User: Which surface does this nanobody cover on its target, a TIGR04076 family repeat protein from Alphaproteobacteria?

Target: MTIPNRPPISDCEIHAVVTRSFHCANHIRVGETFVFDIEGRLLPHRSSANLCLGIVAKLQPALLLAQDRIAEGLHPISANFHTFDCFDTGIDHGGTGKVYVEMVLVDPRTGERVEPWPQSE

Starting nanobody: QVQLQESGGGLVQPGGSLRLSCAASGFTVSDDLMSWVRQAPGEGREWVSSIQPGDGTTYYADSVKGRFTIARDNVKNTLYLLMDSLKSDDTAVYYCARRPHRNRFELSWGQGTQVTVSS

Predicted structure:
């Protein structure tokens, strides 16, 4: 499906998309999301994943970085710091489950990822 | 089993109106992000309009804003696109698309319906 013209950054959302899930005790599943507005506020009514502080708290540095990147005219999602795991150590290491997320910029109109764009700095 | 079936396309003169329908089964249309996308001959697919799950916030491409209206009927489980003031540039195959709220990776769409605006 063809993506429309890139939306203004102020119209975008930041999604933590669940890419892997292993026995998560909070029943978070692949394809579910934690949705943040562009200012980094969690939007529970837009999110499909059960709230889990063990993963959401791990995202705070990426959300702060996104604000600094926006202020510099850059794509909010860092190429280097956009994947995270939850606080739990996982079944194999004495925990209760494990989830992994990828942070992406999203056009809420289509749900499509807004790809990074080249910038001259 | 998820199915999307578009209908209501046809031949219309410039300035005319059409209503497209997308009958859905296997899911509830108000639960998911529903969109209309069109493809003109020899071109890529162009997003036209969407309606968010739940509260029904609507979005329109600039090219159709003010002329097209997206709506859904939860009783009939059907998505609509009301097209007014049609132009030759609106000629395309129109597709209904679904992005599940609980699994964003499972995008699906129908077979499409042809809209032709003859000038």
């Amino acid at each position: 499906m063809t993506i429309p013209n890139r939306p203004p950054i102020s119209d975008c959302e930041i999604h933590a998309v669940v890419t892997r899930s292993f026995h998560c005790a909070n029943h978070i599943r692949v394809g579910e999301t934690f949705v943040f507005d562009i200012e980094g506020r969690l939007l529970p009514h837009r999110s499909s994943a059960n709230l889990c502080l063990g993963i959401v708290a791990k995202l705070q540095p990426a959300l702060l970085l996104a604000q600094d990147r926006i202020a510099e005219g850059l794509h909010p999602i860092s190429a280097n710091f956009h994947t995270f795991d939850c606080f739990d150590t996982g079944i194999d290491h004495g925990g209760t489950g494990k989830v992994y997320v990828e942070m992406v910029l999203v056009d809420p109109r289509t749900g499509e990822r807004v790809e990074p764009w080249p910038q001259s700095e | 089993q998820v199915q999307l079936q578009e209908s209501g396309g046809g031949l219309v003169q410039p300035g005319g109106s059409l209503r497209l329908s997308c009958a859905a089964s296997g899911f509830t249309v108000s639960d998911d992000l529903m969109s209309w996308v069109r493809q003109a001959p020899g071109e890529g697919r162009e997003w036209v309009s969407s309606i968010q799950p739940g509260d029904g916030t609507t979005y329109y491409a600039d090219s159709v804003k003010g002329r097209f209206t997206i709506a859904r009927d939860n009783v009939k489980n059907t998505l609509y696109l009301l097209m007014d003031s049609l132009k030759s540039d609106d000629t395309a195959v129109y597709y209904c698309a679904r992005r599940p709220h609980r699994n964003r990776f499972e995008l699906s769409w129908g077979q499409g319906t042809q809209v032709t605006v003859s000038s």

Expert: It covers a patch of strands and loops: the target's V17, the stretch from V30 to T33, R46 to S48, and P108 to E112. Numbering is sequential along each chain, with no antibody scheme. All structures and outcomes here are computed predictions, not laboratory measurements.

User: The binder's F105, in CDR3, rests against the target's V17, V30 and G31. Would F to D at position 105 tighten or loosen the grip?

Expert: Loosen it, the prediction says. D105 makes no stable contact, and the binder's R104 ends up near the target's similarly charged R113. This nonpolar patch probably suits an aromatic ring better than a carboxylate that needs water.

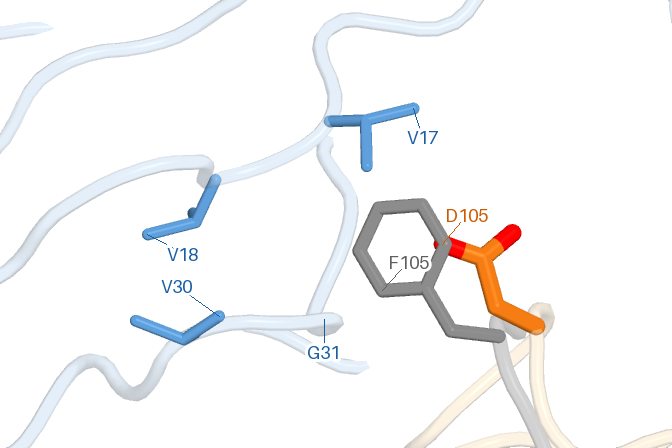
F to D at position 105, with the old side chain gray, the new one orange, and target V17, V18, V30 and G31 blue. Throughout, dashed lines are the polar contacts of just the one model drawn; the discussion ignores those that don't recur across predictions.

User: In CDR3, R99 hydrogen-bonds to the target's T110 backbone, lies against G111 and forms a salt bridge with E112. Is R to N at position 99 favourable or unfavourable?

Expert: Strongly unfavourable for predicted binding. The design has no reliable pose, so its contacts are unknown. Asparagine is neutral and presumably too short to do what arginine does.

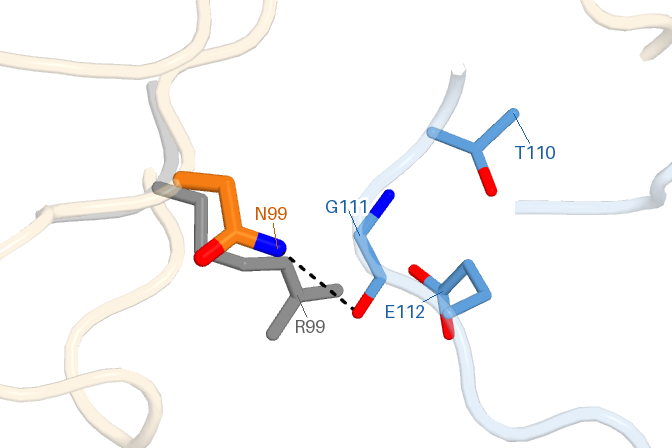
R to N at position 99, with target T110, G111 and E112.

User: CDR3's R104 touches the target's V17, pairs backbone to backbone with G31 and hydrogen-bonds to the G111 backbone. With R to H at position 104, does binding drop?

Expert: No, it is expected to hold steady. Histidine keeps the V17 contact and the G31 bond but loses the G111 bond, which therefore seems dispensable. The starting design remains the baseline.

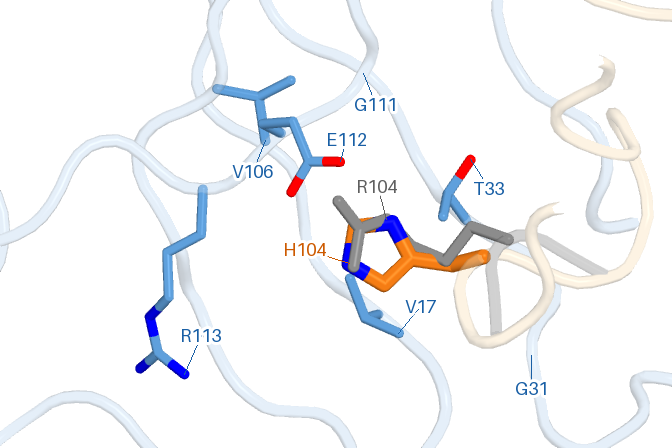
R to H at position 104, with target residues including V17, G31 and G111.

User: S35 in CDR1 grazes the target's R109, and L107 in CDR3 sits against its M1. Do S to M at position 35 and L to K at position 107 together give a better, worse or equivalent binder?

Expert: A better predicted binder, and both mutations enter the baseline. M35 meets the target's T110 and K107 forms a salt bridge with its E112, while the binder's V37 loses touch with M1. Added packing or charge pairing could explain the gain, but this design cannot separate them.

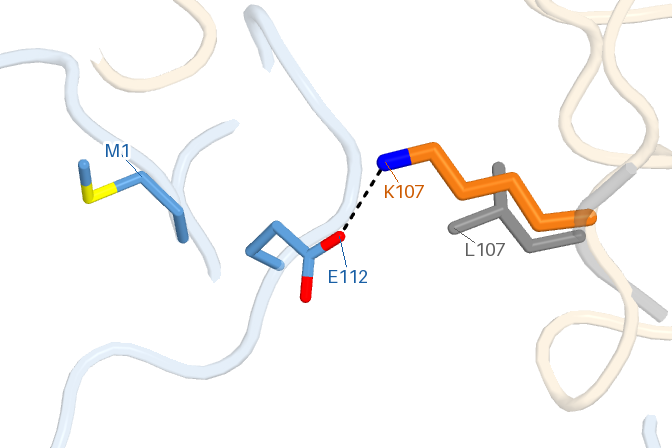
L to K at position 107, with target M1 and E112.

User: The binder's R104 keeps its earlier contacts and now also touches the target's T33. What happens with R to T at position 104?

Expert: Predicted binding improves, and T104 joins the baseline. It retains the target's V17 and T33 and the backbone bond to G31, giving up the G111 bond. No new contact explains the gain, though threonine's branched side chain may favour the extended backbone that pairs with a strand.

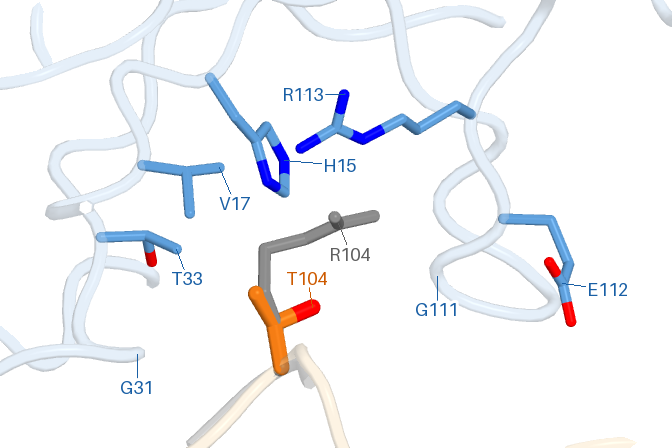
R to T at position 104, with target residues including V17, G31 and T33.

User: S30 in CDR1 has no lasting contact with the target. Is S to D at position 30 worth pursuing?

Expert: Not for binding, which is modelled as about unchanged. Aspartate finds no partner either, so its charge probably stays in solvent. The baseline keeps serine.

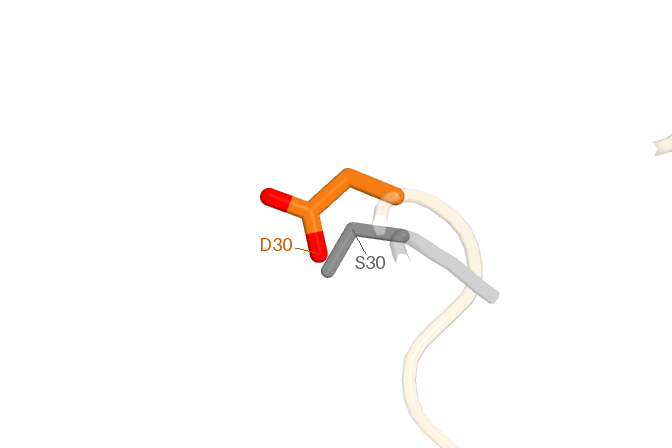
S to D at position 30, with no target residue near enough to draw.

User: The binder's R99 engages target T110, G111 and E112, while its CDR3 neighbour R102 forms a salt bridge with target E32 and bonds to the S48 backbone. Would R to K at position 99 plus R to Y at position 102 tighten or loosen the grip?

Expert: Loosen it greatly, by prediction. K99 keeps G111 and E112 but loses the T110 bond, and Y102 only skims G31, E32 and S48. The binder's H101 stops packing against S48, while its V37 and R45 pick up the target's M1 and T2. The lost polar bonds probably matter, but neither mutation can be blamed alone.

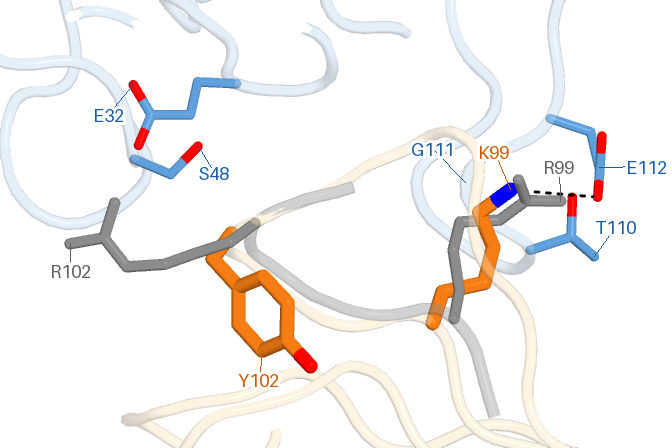
R to K at position 99 and R to Y at position 102, with target E32, S48, T110, G111 and E112.

User: Is R to K at position 102 alone favourable or unfavourable, given that arginine's bonds to the target's E32 and S48?

Expert: Neither; it looks neutral in the prediction, and R102 stays. K102 only brushes the target's V30, G31, E32 and S48, so the salt bridge seems unnecessary. The previous loss may instead reflect K99, the bulky, uncharged tyrosine, or both.

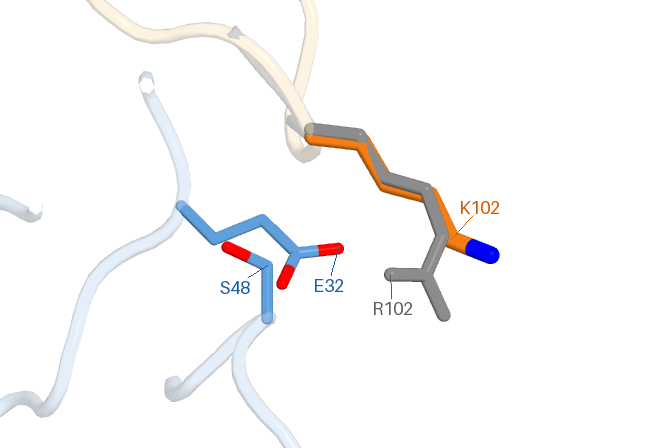
R to K at position 102, with target E32 and S48.

User: D55 in CDR2 just reaches the target's H45. Does binding drop with D to Y at position 55?

Expert: No, computed binding holds steady. Tyrosine settles against H45, but this contact, probably at the rim of the site, brings no clear benefit. The baseline is unchanged.

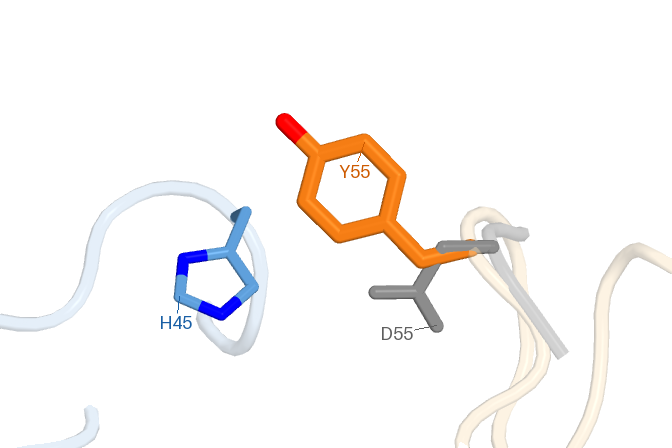
D to Y at position 55, with target H45.

User: P100 in CDR3 makes no consistent target contact. Is the design with P to S at position 100 better, worse or equivalent?

Expert: It is predicted to bind better and becomes the baseline. Serine has no consistent contact either, so contacts don't explain this. Removing proline's backbone restriction may let the loop settle more comfortably.

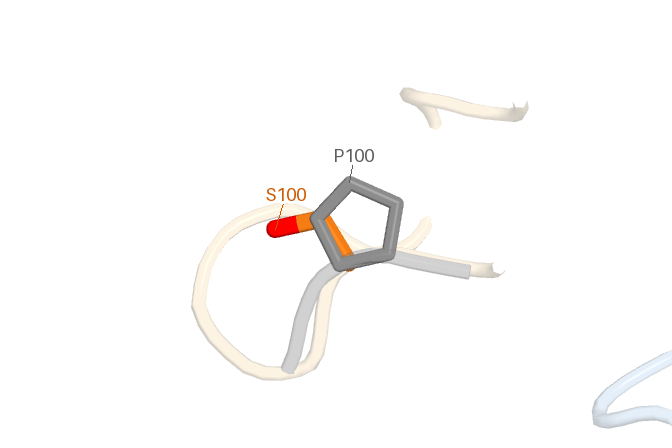
P to S at position 100, with no target residue close enough to show.

User: L33 in CDR1 leans on the target's T110. What happens with L to G at position 33?

Expert: Predicted binding deteriorates sharply. The glycine holds no contact, and the binder's M35 also loses T110, although its R45 gains a backbone hydrogen bond to the target's T2. Leucine likely anchors a nonpolar cradle for T110 that glycine leaves hollow.

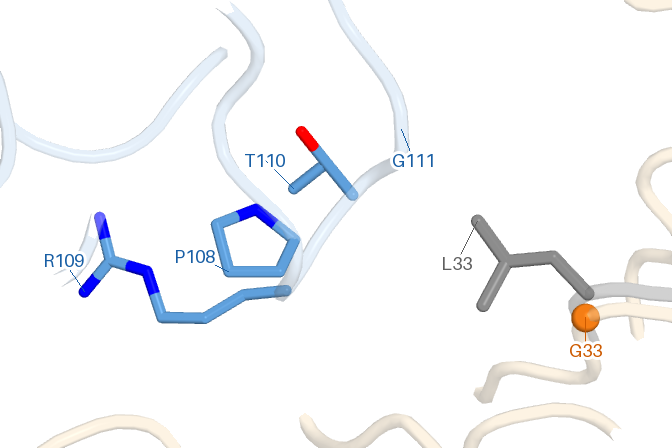
L to G at position 33, with target P108, R109, T110 and G111.

User: Q52 in CDR2 hydrogen-bonds to the target's R46 and P108 backbone. Is Q to L at position 52 worth pursuing?

Expert: Not for binding; the prediction is about the same, so Q52 stays. Leucine loses those bonds and only grazes R46 and P108. Such bonds may yield little net benefit when water can replace them.

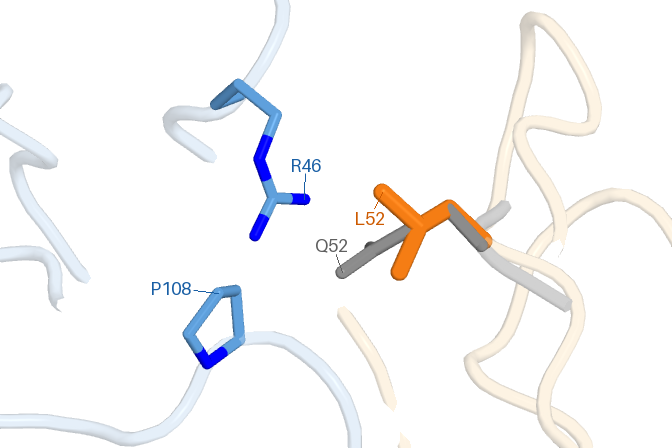
Q to L at position 52, with target R46 and P108.

User: Back at the binder's L33, against target T110, would L to E at position 33 tighten or loosen the grip?

Expert: It is predicted to loosen it severely, and no dependable pose emerges. Burying a charge is probably costly here. Together with the glycine result, this suggests the position needs nonpolar bulk.

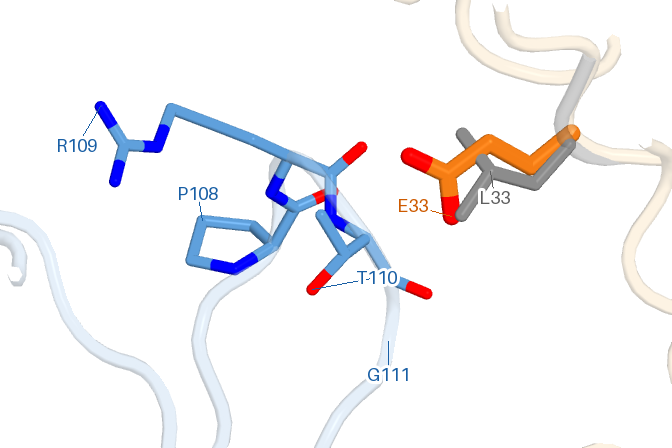
L to E at position 33, laid onto the earlier design's pose, with target P108, R109, T110 and G111.

User: The binder's T104 touches target V17 and T33 and pairs with the G31 backbone. Is T to P at position 104 favourable or unfavourable?

Expert: Highly unfavourable, as modelled. Proline touches G31 and T33 but loses V17 and the backbone bond, and the binder's F105 slips off V30 and G31. Proline lacks the amide hydrogen that arginine, histidine and threonine all offer, which likely breaks the pairing and displaces its neighbour.

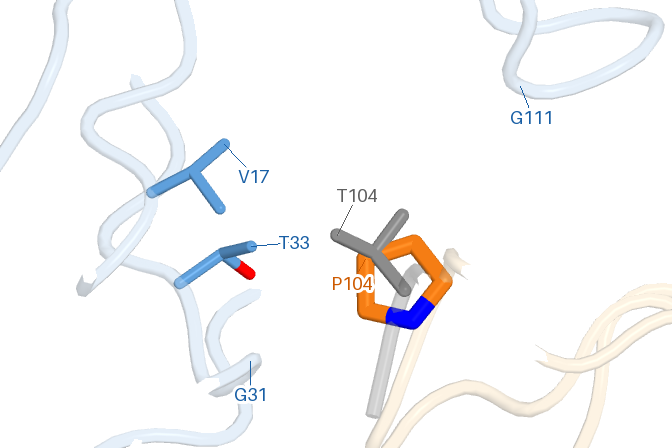
T to P at position 104, with target V17, G31, T33 and G111.

User: In CDR3, R99 holds the target's T110 to E112, and N103 lightly touches its V30 and G31. Does binding drop with R to N at position 99 plus N to V at position 103?

Expert: Yes, predicted binding drops steeply, and the binder cannot be placed with confidence. N99 alone has a similar effect in the starting design, so it probably suffices here. Valine's own effect is unknown.

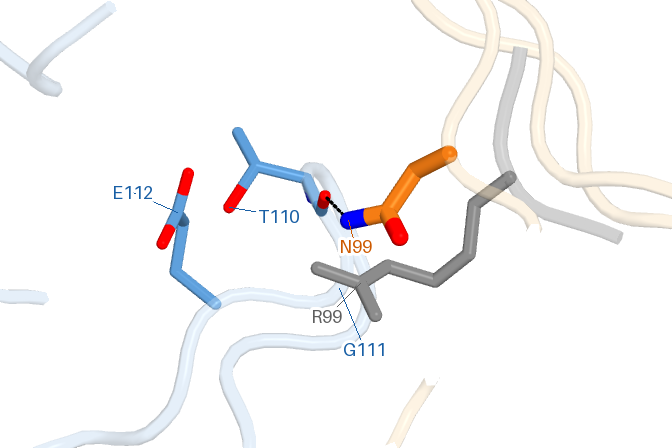
R to N at position 99, beside target T110, G111 and E112.

User: Starting from those same R99 contacts, does R to H at position 99 give a better, worse or equivalent binder?

Expert: A worse one, by prediction. Histidine stays against the target's G111 but loses the T110 bond and the E112 salt bridge, and the binder's S50 stops packing against R109. Shorter and mostly neutral, histidine seems to fill only part of arginine's role.

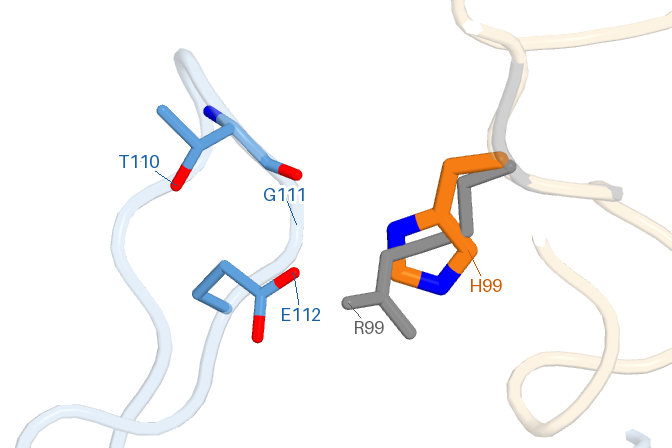
R to H at position 99, with target T110, G111 and E112.

User: The binder's M35 rests on target T110. What happens with the reversion, M to S at position 35?

Expert: Binding is expected to stay level, and the baseline keeps M35. Serine only skims the target's R109, and the binder's S50 loses its packing there. This suggests K107 supplies most of the earlier joint gain, although the baseline has changed since.

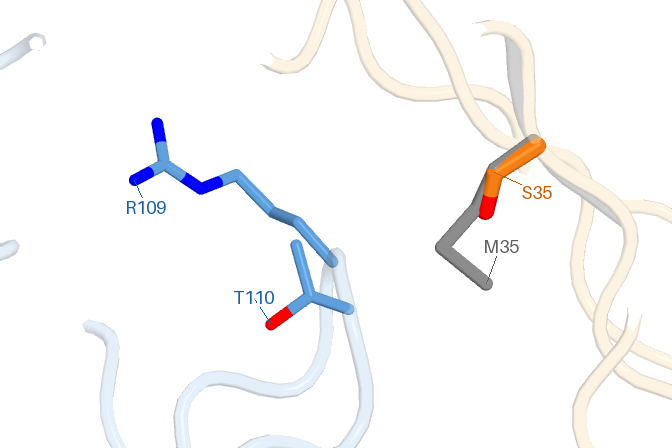
M to S at position 35, with target R109 and T110.

User: S50 in CDR2 nestles against the target's R109 and hydrogen-bonds to its backbone. Is S to K at position 50 worth pursuing?

Expert: No, it is predicted to bind far worse, with no trustworthy pose. A long, positive lysine probably crowds a space suited to serine and may repel R109.

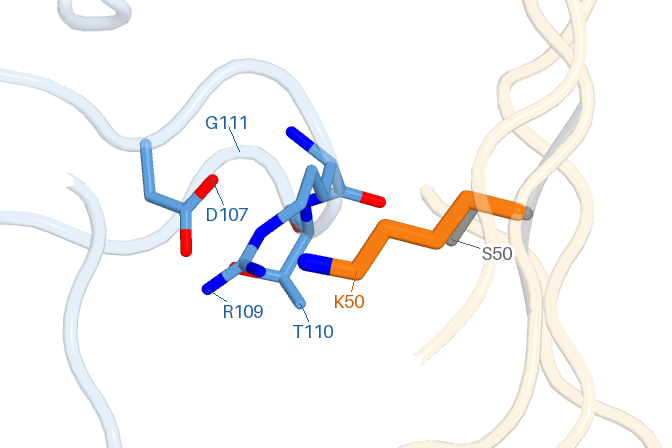
S to K at position 50, laid onto the earlier design's pose, with target D107, R109, T110 and G111.

User: Which design is best overall, and what does this target want from a binder?

Expert: The best carries S to M at position 35, P to S at position 100, R to T at position 104 and L to K at position 107. It is predicted to bind far better than the start, with a confidently modelled interface.

Final nanobody: QVQLQESGGGLVQPGGSLRLSCAASGFTVSDDLMMWVRQAPGEGREWVSSIQPGDGTTYYADSVKGRFTIARDNVKNTLYLLMDSLKSDDTAVYYCARRSHRNTFEKSWGQGTQVTVSS

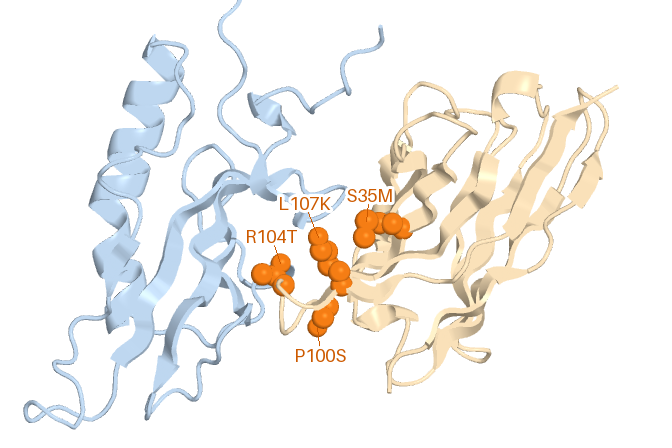
The whole final complex, with the target pale blue, the binder pale orange and side chains that differ from the start as orange spheres.

The predictions favour a binder that holds the target's R109 to E112 with nonpolar bulk at binder position 33, a small residue such as serine at 50, arginine at 99 and probably lysine at 107. Around the target's V17 and G31, they favour threonine at binder position 104, with its backbone free to pair, and a hydrophobic ring at 105. Serine is preferred to proline at 100, while positions 30, 35, 52, 55 and 102 tolerate the single mutations tried.

They argue against shortening or neutralising the binder's R99, putting glycine at 33 or an acid at 33 or 105, crowding position 50 with lysine, and placing proline at 104.